Biochemist: The target is a lactococcin 972 family bacteriocin: MKIKTLVAAAVVGVAALMPSASQAATAATGGFYWSPDGGAQSASLNDPRSGHCYTLRGTHPPFYAMNATDRTARYYSSAGCSGYRGSVAPGMSGNVTRYVKFG

The starting nanobody is: QVQLVESGGGLVQAGASLRLSCAASGSISIDSILIIGWYRQAPGKQRELVAAIYNSSGRTNYADSVKGRFTISRDRAKNMVYLQMNSLKPEDTAVYYCNFFLRFSGKLGNSWGQGTQVTVSS

Computed backbone of the complex, before any changes:
């Protein structure tokens, strides 16, 4: 008698392949450091994923940043990392926008 | 303020070893150091990271081109940082710099040494 049952839930449909738009991305090795708010605290990304667009927290870009990773940090004007503006090579520092990608 | 002085560079043949030393002097809180690193710059090229120690975790990091050949280490009691370089190749030729990445009063900064030349002939 109960009718509603069904959850069917089942939707565990794992059938779907992942949207493998990106294979397992390789990570950069090392830390990327920046000053989010002009110097009260520093922030970091450790071993950031290559090819991933990071949105750096902070109140007023550009941020002073140190790239202590083994990959180039490229920075962009727009979310999703479009509008290339420049780069900070491994071991270097510079002022970056909010949107940064490694590799 | 931290002052860094590198030593141990020289001219060697391919396949040889060298050990670089970095003497740190001055007064600095251990909590201010984020990364201790060795860097190199060849003529006409940008300075690049060679090896680093993350101070908080003790993890080390190496450029792919030197993994397995170079080892960074430190002696906290003597305020020394070392780079052991084995199986040197001509492409390792560069000026090598010691650097501490610092967070001091919330601000990021660097302390660089003057550099020591390493030249590897074939």
């Amino acid at each position: 008698m109960k009718i509603k049952t069904l959850v069917a839930a089942a939707v565990v449909g794992v059938a779907a392949l992942m949207p493998s738009a990106s294979q397992a991305a390789t990570a950069a090795t090392g830390g990327f450091y920046w000053s989010p708010d002009g110097g009260a605290q520093s922030a970091s990304l450790n071993d950031p994923r290559s090819g991933h667009c990071y949105t750096l927290r902070g109140t007023h870009p550009p941020f002073y940043a140190m790239n202590a990773t083994d990959r180039t940090a490229r920075y962009y004007s727009s979310a999703g990392c479009s509008g290339y503006r420049g780069s900070v090579a491994p071991g270097m520092s510079g002022n970056v926008t909010r949107y940064v990608k490694f590799g | 303020q931290v002052q860094l002085v590198e030593s141990g560079g020289g001219l060697v043949q391919a396949g040889a070893s060298l050990r670089l030393s970095c003497a740190a002097s001055g007064s600095i809180s251990i909590d201010s150091i984020l990364i201790i690193g060795w860097y190199r710059q060849a003529p006409g090229k940008q300075r690049e990271l060679v090896a680093a120690i993350y101070n908080s975790s003790g993890r080390t990091n190496y450029a792919d081109s030197v993994k397995g050949r170079f080892t960074i280490s430190r002696d906290r009691a003597k305020n020394m940082v070392y780079l052991q370089m084995n199986s040197l190749k001509p492409e390792d030729t560069a000026v090598y710099y010691c650097n501490f990445f610092l967070r001091f009063s919330g601000k990021l900064g660097n302390s660089w040494g003057q550099g020591t030349q390493v030249t590897v002939s074939s």

Structural biologist: Every structure and change in binding here comes from prediction, not measurement.

Biochemist: What does the first trial, L34S in the binder's CDR1, do?

Structural biologist: Leu34 rests against target Tyr33. With serine, predicted affinity decreases, so the starting design remains the incumbent. No reliable binding geometry emerges, but a small polar side chain probably covers that aromatic ring poorly.

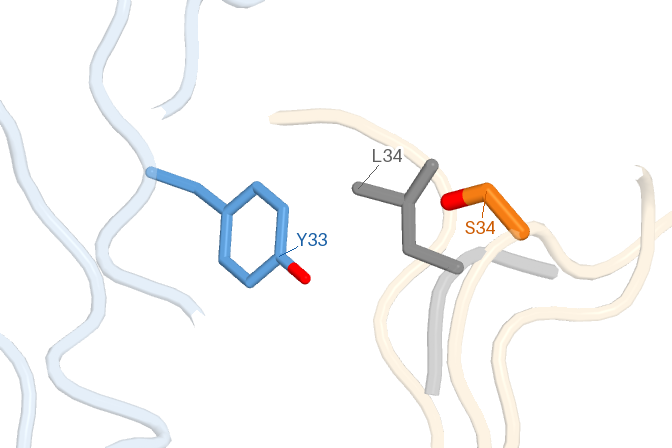
L34S beside target Tyr33, with the old side chain gray, the new one orange and target residues blue. Dashes in these pictures mark polar contacts in a single prediction; only those that persist from model to model count as bonds in the text.

Biochemist: What about K107R, in CDR3?

Structural biologist: Lys107 lies against target Gly39, their backbones hydrogen-bonded. Predicted affinity increases, and this becomes the incumbent. Arg107 makes its backbone bond to target Ala40 instead, though that small change hardly explains the gain.

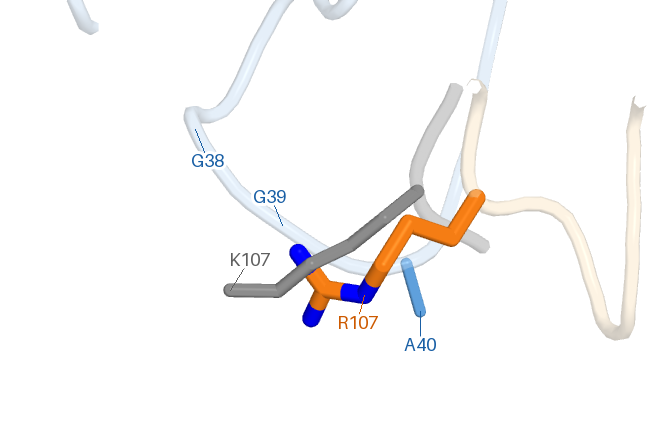
K107R with target Gly38, Gly39 and Ala40.

Biochemist: And G109N, in the same loop?

Structural biologist: Gly109 only grazes target Met66. Predicted affinity is essentially unchanged, so glycine stays. Asparagine makes the same marginal contact.

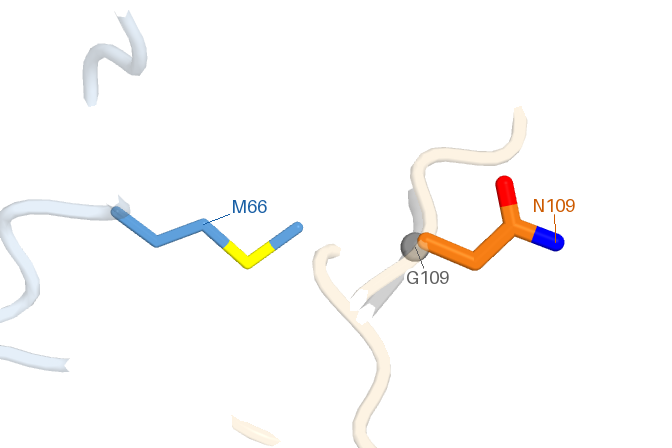
G109N near target Met66.

Biochemist: How does I35L in CDR1 fare?

Structural biologist: Ile35 sits against target Ala68. The variant is expected to be a much stronger binder and becomes the incumbent. Leu35 keeps that contact, while binder Tyr54 gains packing against target Thr69 and a hydrogen bond to the backbone of Asp70. Moving the side chain's branch point outward may let the neighbouring CDR2 settle closer.

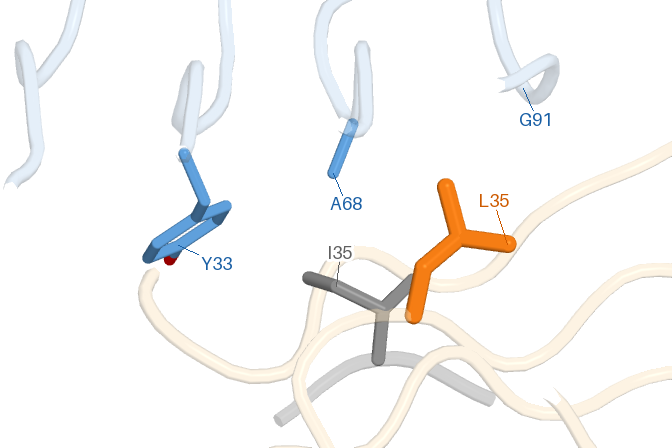
I35L with target Tyr33, Ala68 and Gly91.

Biochemist: Suppose N61K in CDR2 accompanies L102A, R107H and L108M in CDR3?

Structural biologist: Asn61 meets target Asp70, Leu102 skims Met66, and Arg107, as now modelled, touches Gly39 and bonds to its backbone. Leu108 nestles among target Tyr33, Trp34, Ser42, Tyr64 and Met66. Predicted affinity decreases, and the incumbent stands.

The binder shifts. Lys61 forms a salt bridge with target Asp70, but Ala102 has no stable contact, His107 loses the hydrogen bond, and Met108 trades target Tyr64 and Met66 for Ser35. The losses may outweigh the new charge pair, though no single substitution can be blamed.

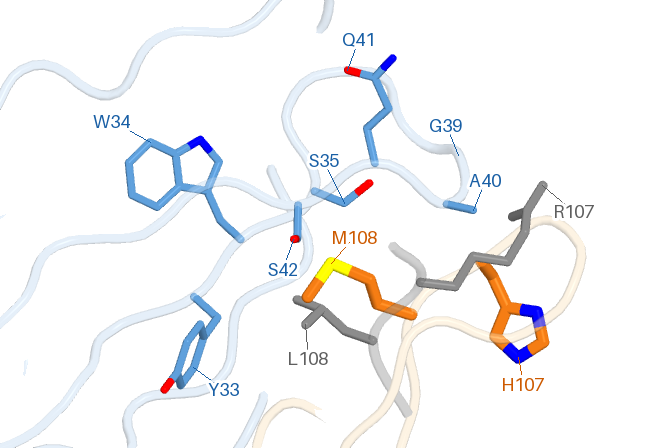
L108M and R107H with target Tyr33, Trp34, Ser35, Gly39 and Ser42.

Biochemist: What about N55P, S56R and S57W in CDR2, plus S105R in CDR3?

Structural biologist: Asn55, Ser56 and Ser57 make no lasting contact, and Ser105 just brushes target Ala40. Predicted affinity increases, so all four enter the incumbent.

Trp57 spreads across target Thr29, Gly30, Gly31, Asn46 and Asp47, hydrogen-bonding to the last. Pro55 stays unengaged, while Arg56 and Arg105 only graze target Asn46 and Ala40, respectively. A broad ring plausibly suits the backbone that glycines leave exposed, but this trial does not isolate its contribution.

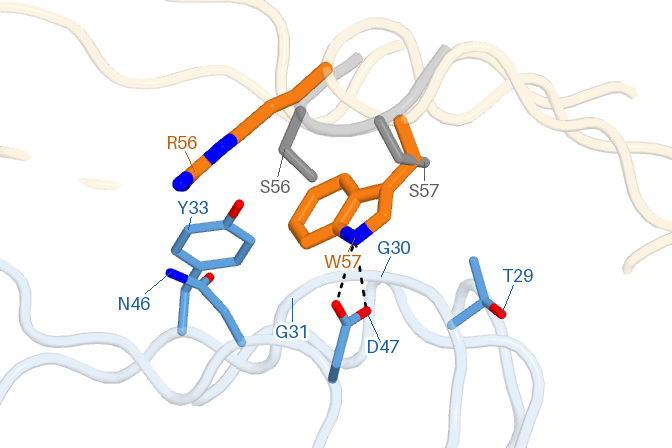
S57W and S56R with target Thr29, Gly30, Gly31, Asn46 and Asp47.

Biochemist: And L34G, Y54G, R56K and R107T, across all three loops?

Structural biologist: Leu34 covers target Tyr33, while Tyr54 lies on Ala68 and Thr69, bonding to the latter's backbone. Arg56 brushes target Asn46, and Arg107 holds Gly39. This is expected to be a much weaker binder and is discarded. It cannot be placed reliably on the target; stripping two packing side chains is a possible cause.

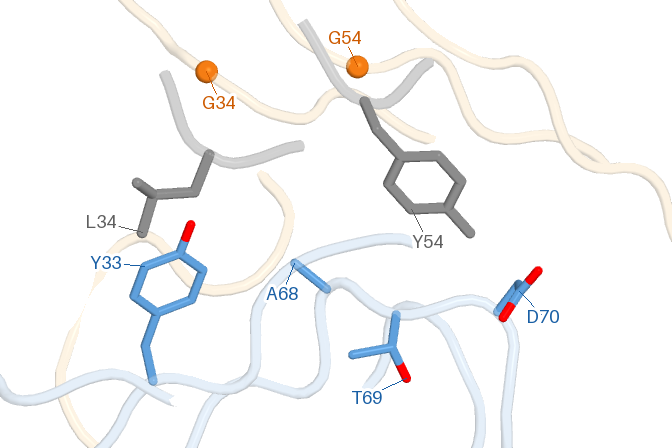
Y54G and L34G overlaid on the incumbent's pose, with target Tyr33, Ala68 and Thr69.

Biochemist: What does F101Y do in CDR3?

Structural biologist: Phe101 presses against target Met66, Ala68, Gly91 and Met92. Predicted affinity decreases, so phenylalanine stays. Tyrosine hydrogen-bonds to the target backbone at Gly91 and Ser93 but loses Ala68. Those bonds may not repay the cost of taking a hydroxyl out of water and disturbing the packing.

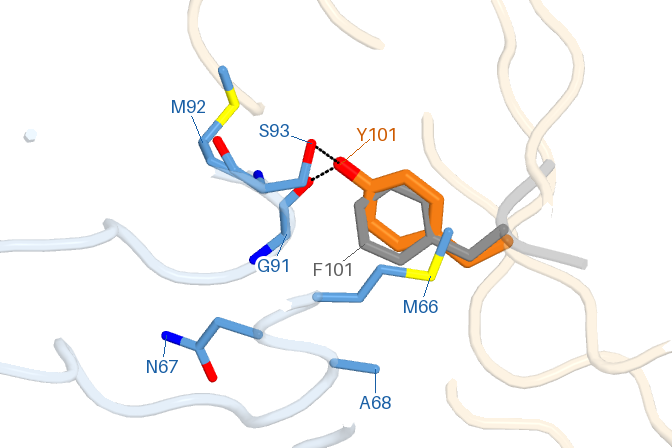
F101Y with target Met66, Ala68, Gly91, Met92 and Ser93.

Biochemist: What happens with G109N on the current incumbent?

Structural biologist: Gly109 still skims target Met66. Again predicted affinity hardly moves, and the substitution is left out. Asparagine finds no additional partner.

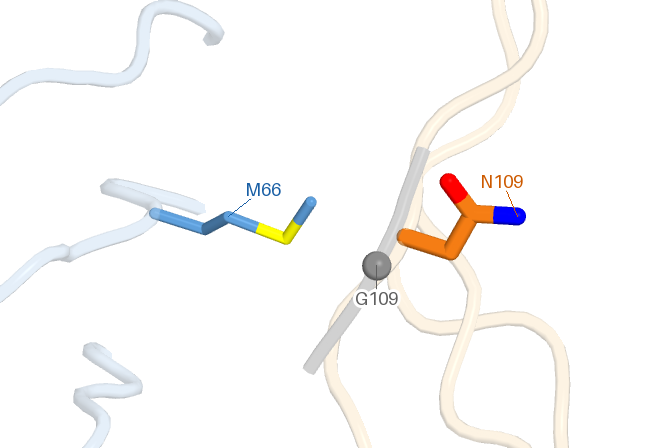
G109N beside target Met66.

Biochemist: And I30W, in CDR1?

Structural biologist: Ile30 has no consistent contact with the target. Expected binding is about the same, so the incumbent remains. Tryptophan makes none either, suggesting that this position lies outside the interface.

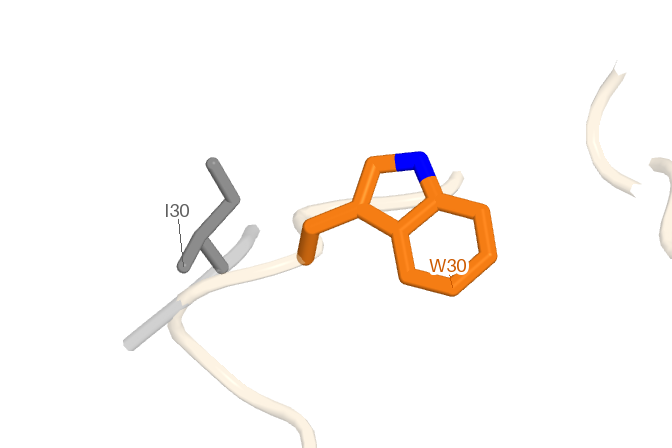
I30W, with no target residue close enough to draw.

Biochemist: How about L108F in CDR3?

Structural biologist: Leu108 occupies the target patch of Tyr33, Trp34, Ser42, Tyr64 and Met66. Predicted affinity decreases sharply, and leucine is retained. Phenylalanine keeps those neighbours and adds Ala65; elsewhere, binder Arg59 gains a bond to target Thr29, while Arg107 loses its packing on Gly39. The rigid ring may strain the loop's fit, although the contacts alone do not explain so large a drop.

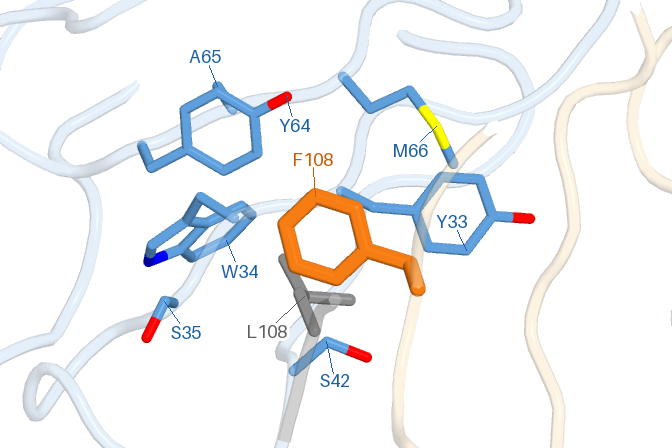
L108F with target Tyr33, Trp34, Ser42, Tyr64, Ala65 and Met66.

Biochemist: And nearby N110S?

Structural biologist: Asn110 leans on target Met66. Predicted affinity stays roughly level, leaving the incumbent in place. Serine only brushes target Tyr64 and Met66, so the original packing probably contributes little.

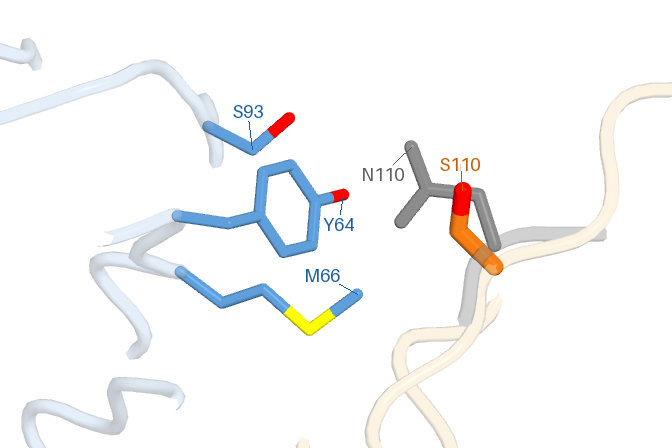
N110S with target Tyr64, Met66 and Ser93.

Biochemist: What if W57L in CDR2 joins F101A, L108F and N110K in CDR3?

Structural biologist: Trp57 covers the target surface around Gly30 and Asp47, while Phe101, Leu108 and Asn110 all meet target Met66. A much weaker binder is expected, and none of these is kept.

The binder repositions, with Leu57 scarcely touching, Ala101 retaining only target Met66, Phe108 losing Trp34 and Ser42, and Lys110 disengaged. Shrinking two aromatics probably costs packing, though L108F is already damaging alone.

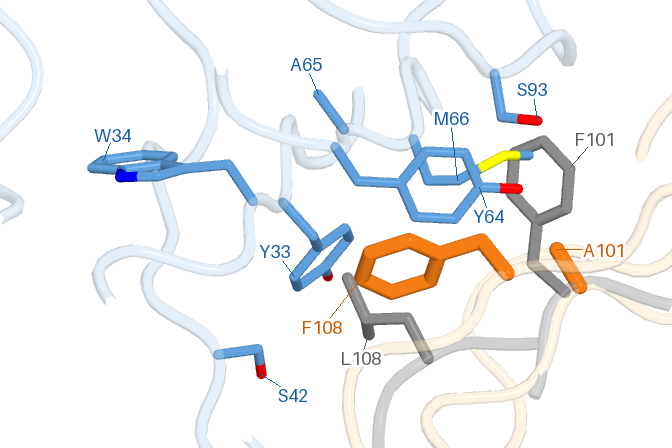
L108F and F101A with target Tyr33, Tyr64 and Met66, the old binder overlaid on the new pose.

Biochemist: What does F101T do by itself?

Structural biologist: Phe101 spans target Met66, Ala68, Gly91 and Met92. Predicted affinity decreases steeply, so the incumbent holds. There is no trustworthy placement to inspect, but threonine is probably too short and polar to bridge this largely nonpolar surface.

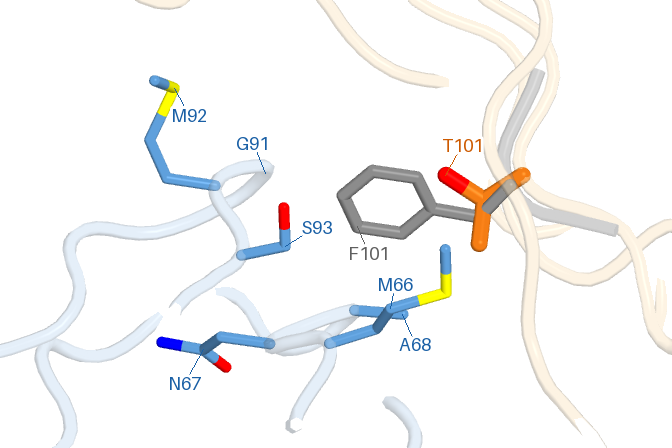
F101T overlaid on the incumbent's pose, with target Met66, Ala68, Gly91 and Met92.

Biochemist: And R56K alone, in CDR2?

Structural biologist: Arg56 lightly touches target Asn46. The variant is expected to bind about equally well, and arginine stays. Lysine preserves both the charge and the glancing contact, which may be why little changes.

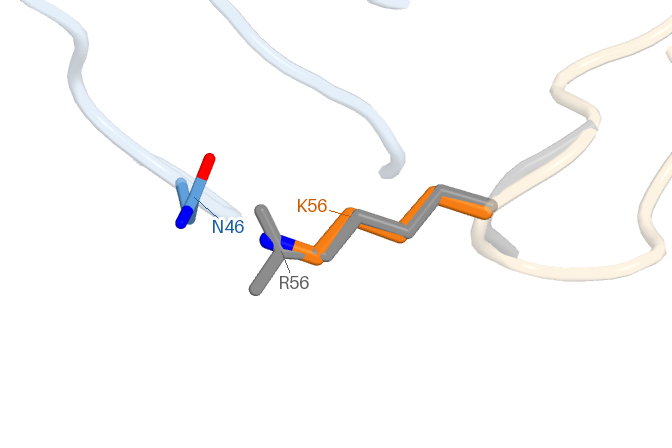
R56K beside target Asn46.

Biochemist: How do W57L, F101A and L108F fare with G109H in CDR3?

Structural biologist: Trp57 lies over the target's glycine pair, Phe101 and Leu108 flank target Met66, and Gly109 grazes it. Predicted affinity decreases greatly, and the set is dropped.

In a shifted arrangement, Leu57 retains only target Gly30 and Ala101 only Met66. Phe108 gains a backbone hydrogen bond to target Tyr64 but loses Ser42, and His109 stays peripheral. The binder's framework Tyr39 also leaves target Gly91 and Met92. Lost packing again seems likely to contribute.

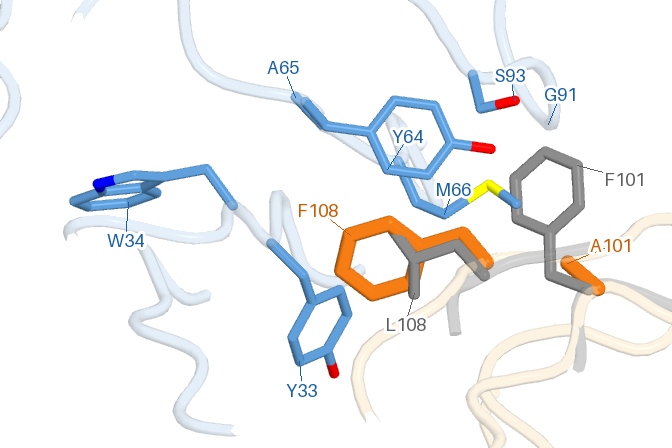
L108F and F101A with target Trp34, Tyr64 and Met66, the old binder overlaid on the new pose.

Biochemist: What about Y54G alone, in CDR2?

Structural biologist: Tyr54 rests on target Ala68 and Thr69, with a bond to the Thr69 backbone. The variant is expected to be a weaker binder, so tyrosine remains. Gly54 makes no stable contact, and binder Trp57 loses target Gly30, Gly31 and Asn46, although Arg56 moves in and forms a salt bridge with target Asp47. Tyrosine may therefore both grip the target and organise its own loop.

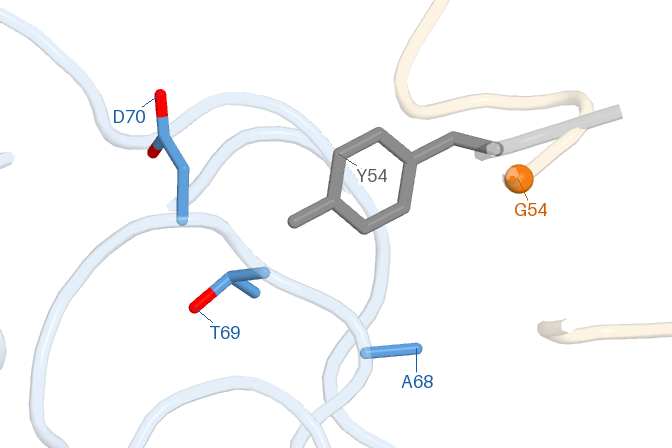
Y54G with target Ala68, Thr69 and Asp70.

Biochemist: And L35Q, Y54N, R103L and R107K, spanning the three loops?

Structural biologist: Leu35 and Tyr54 share target Ala68, while Arg103 hydrogen-bonds to target Ser42 and Arg107 to the Gly39 backbone. There is a large decrease in predicted affinity, and the incumbent stays.

Gln35 still meets target Ala68, but Asn54 merely skims Gly31 and Tyr33. Leu103 and Lys107 lack the arginines' hydrogen bonds, and binder Trp57 loses much of its packing. Both CDR2 and CDR3 may be loosened, though the effects cannot be separated.

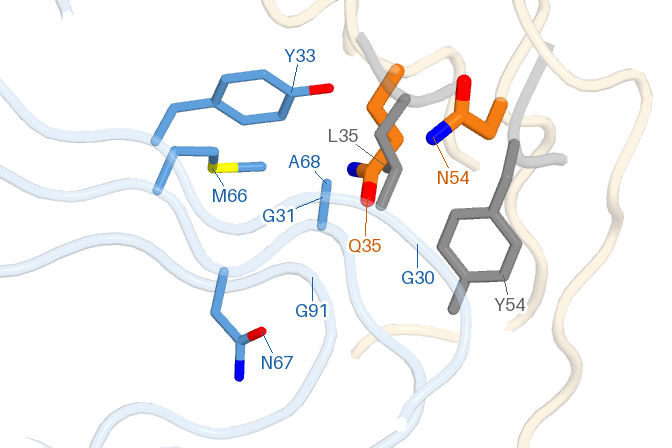
Y54N and L35Q with target Gly31, Tyr33 and Ala68.

Biochemist: Which design is best overall?

Structural biologist: The one carrying I35L, N55P, S56R, S57W, S105R and K107R, which has a confidently modelled interface and is expected to be a much stronger binder than the start.

Its sequence is: QVQLVESGGGLVQAGASLRLSCAASGSISIDSILLIGWYRQAPGKQRELVAAIYPRWGRTNYADSVKGRFTISRDRAKNMVYLQMNSLKPEDTAVYYCNFFLRFRGRLGNSWGQGTQVTVSS

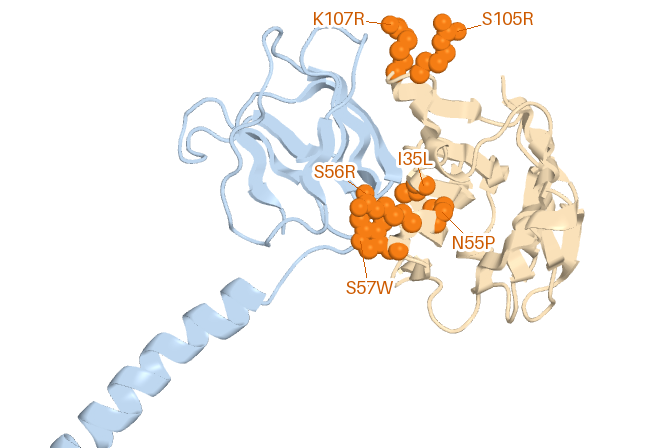
The final complex, with the target pale blue, the binder pale orange and side chains that differ from the start as orange spheres.

Biochemist: So what does this target want from a binder?

Structural biologist: The predictions favor closely fitted nonpolar side chains: Leu34 on target Tyr33, Leu35 on Ala68, Phe101 across Met66 and Met92, and Leu108 among Tyr33, Trp34 and Tyr64. In CDR2 they favor aromatics that also hydrogen-bond, with Tyr54 at target Thr69 and probably Trp57 over the glycine pair. Arginine is preferred to lysine at binder position 107, while positions 30, 56, 109 and 110 tolerate the single substitutions tried.

They argue against shrinking binder residues 34, 54 or 101, adding a hydroxyl to Phe101, or putting phenylalanine at 108. Extra contacts and hydrogen bonds appear to count for less than preserving that fit.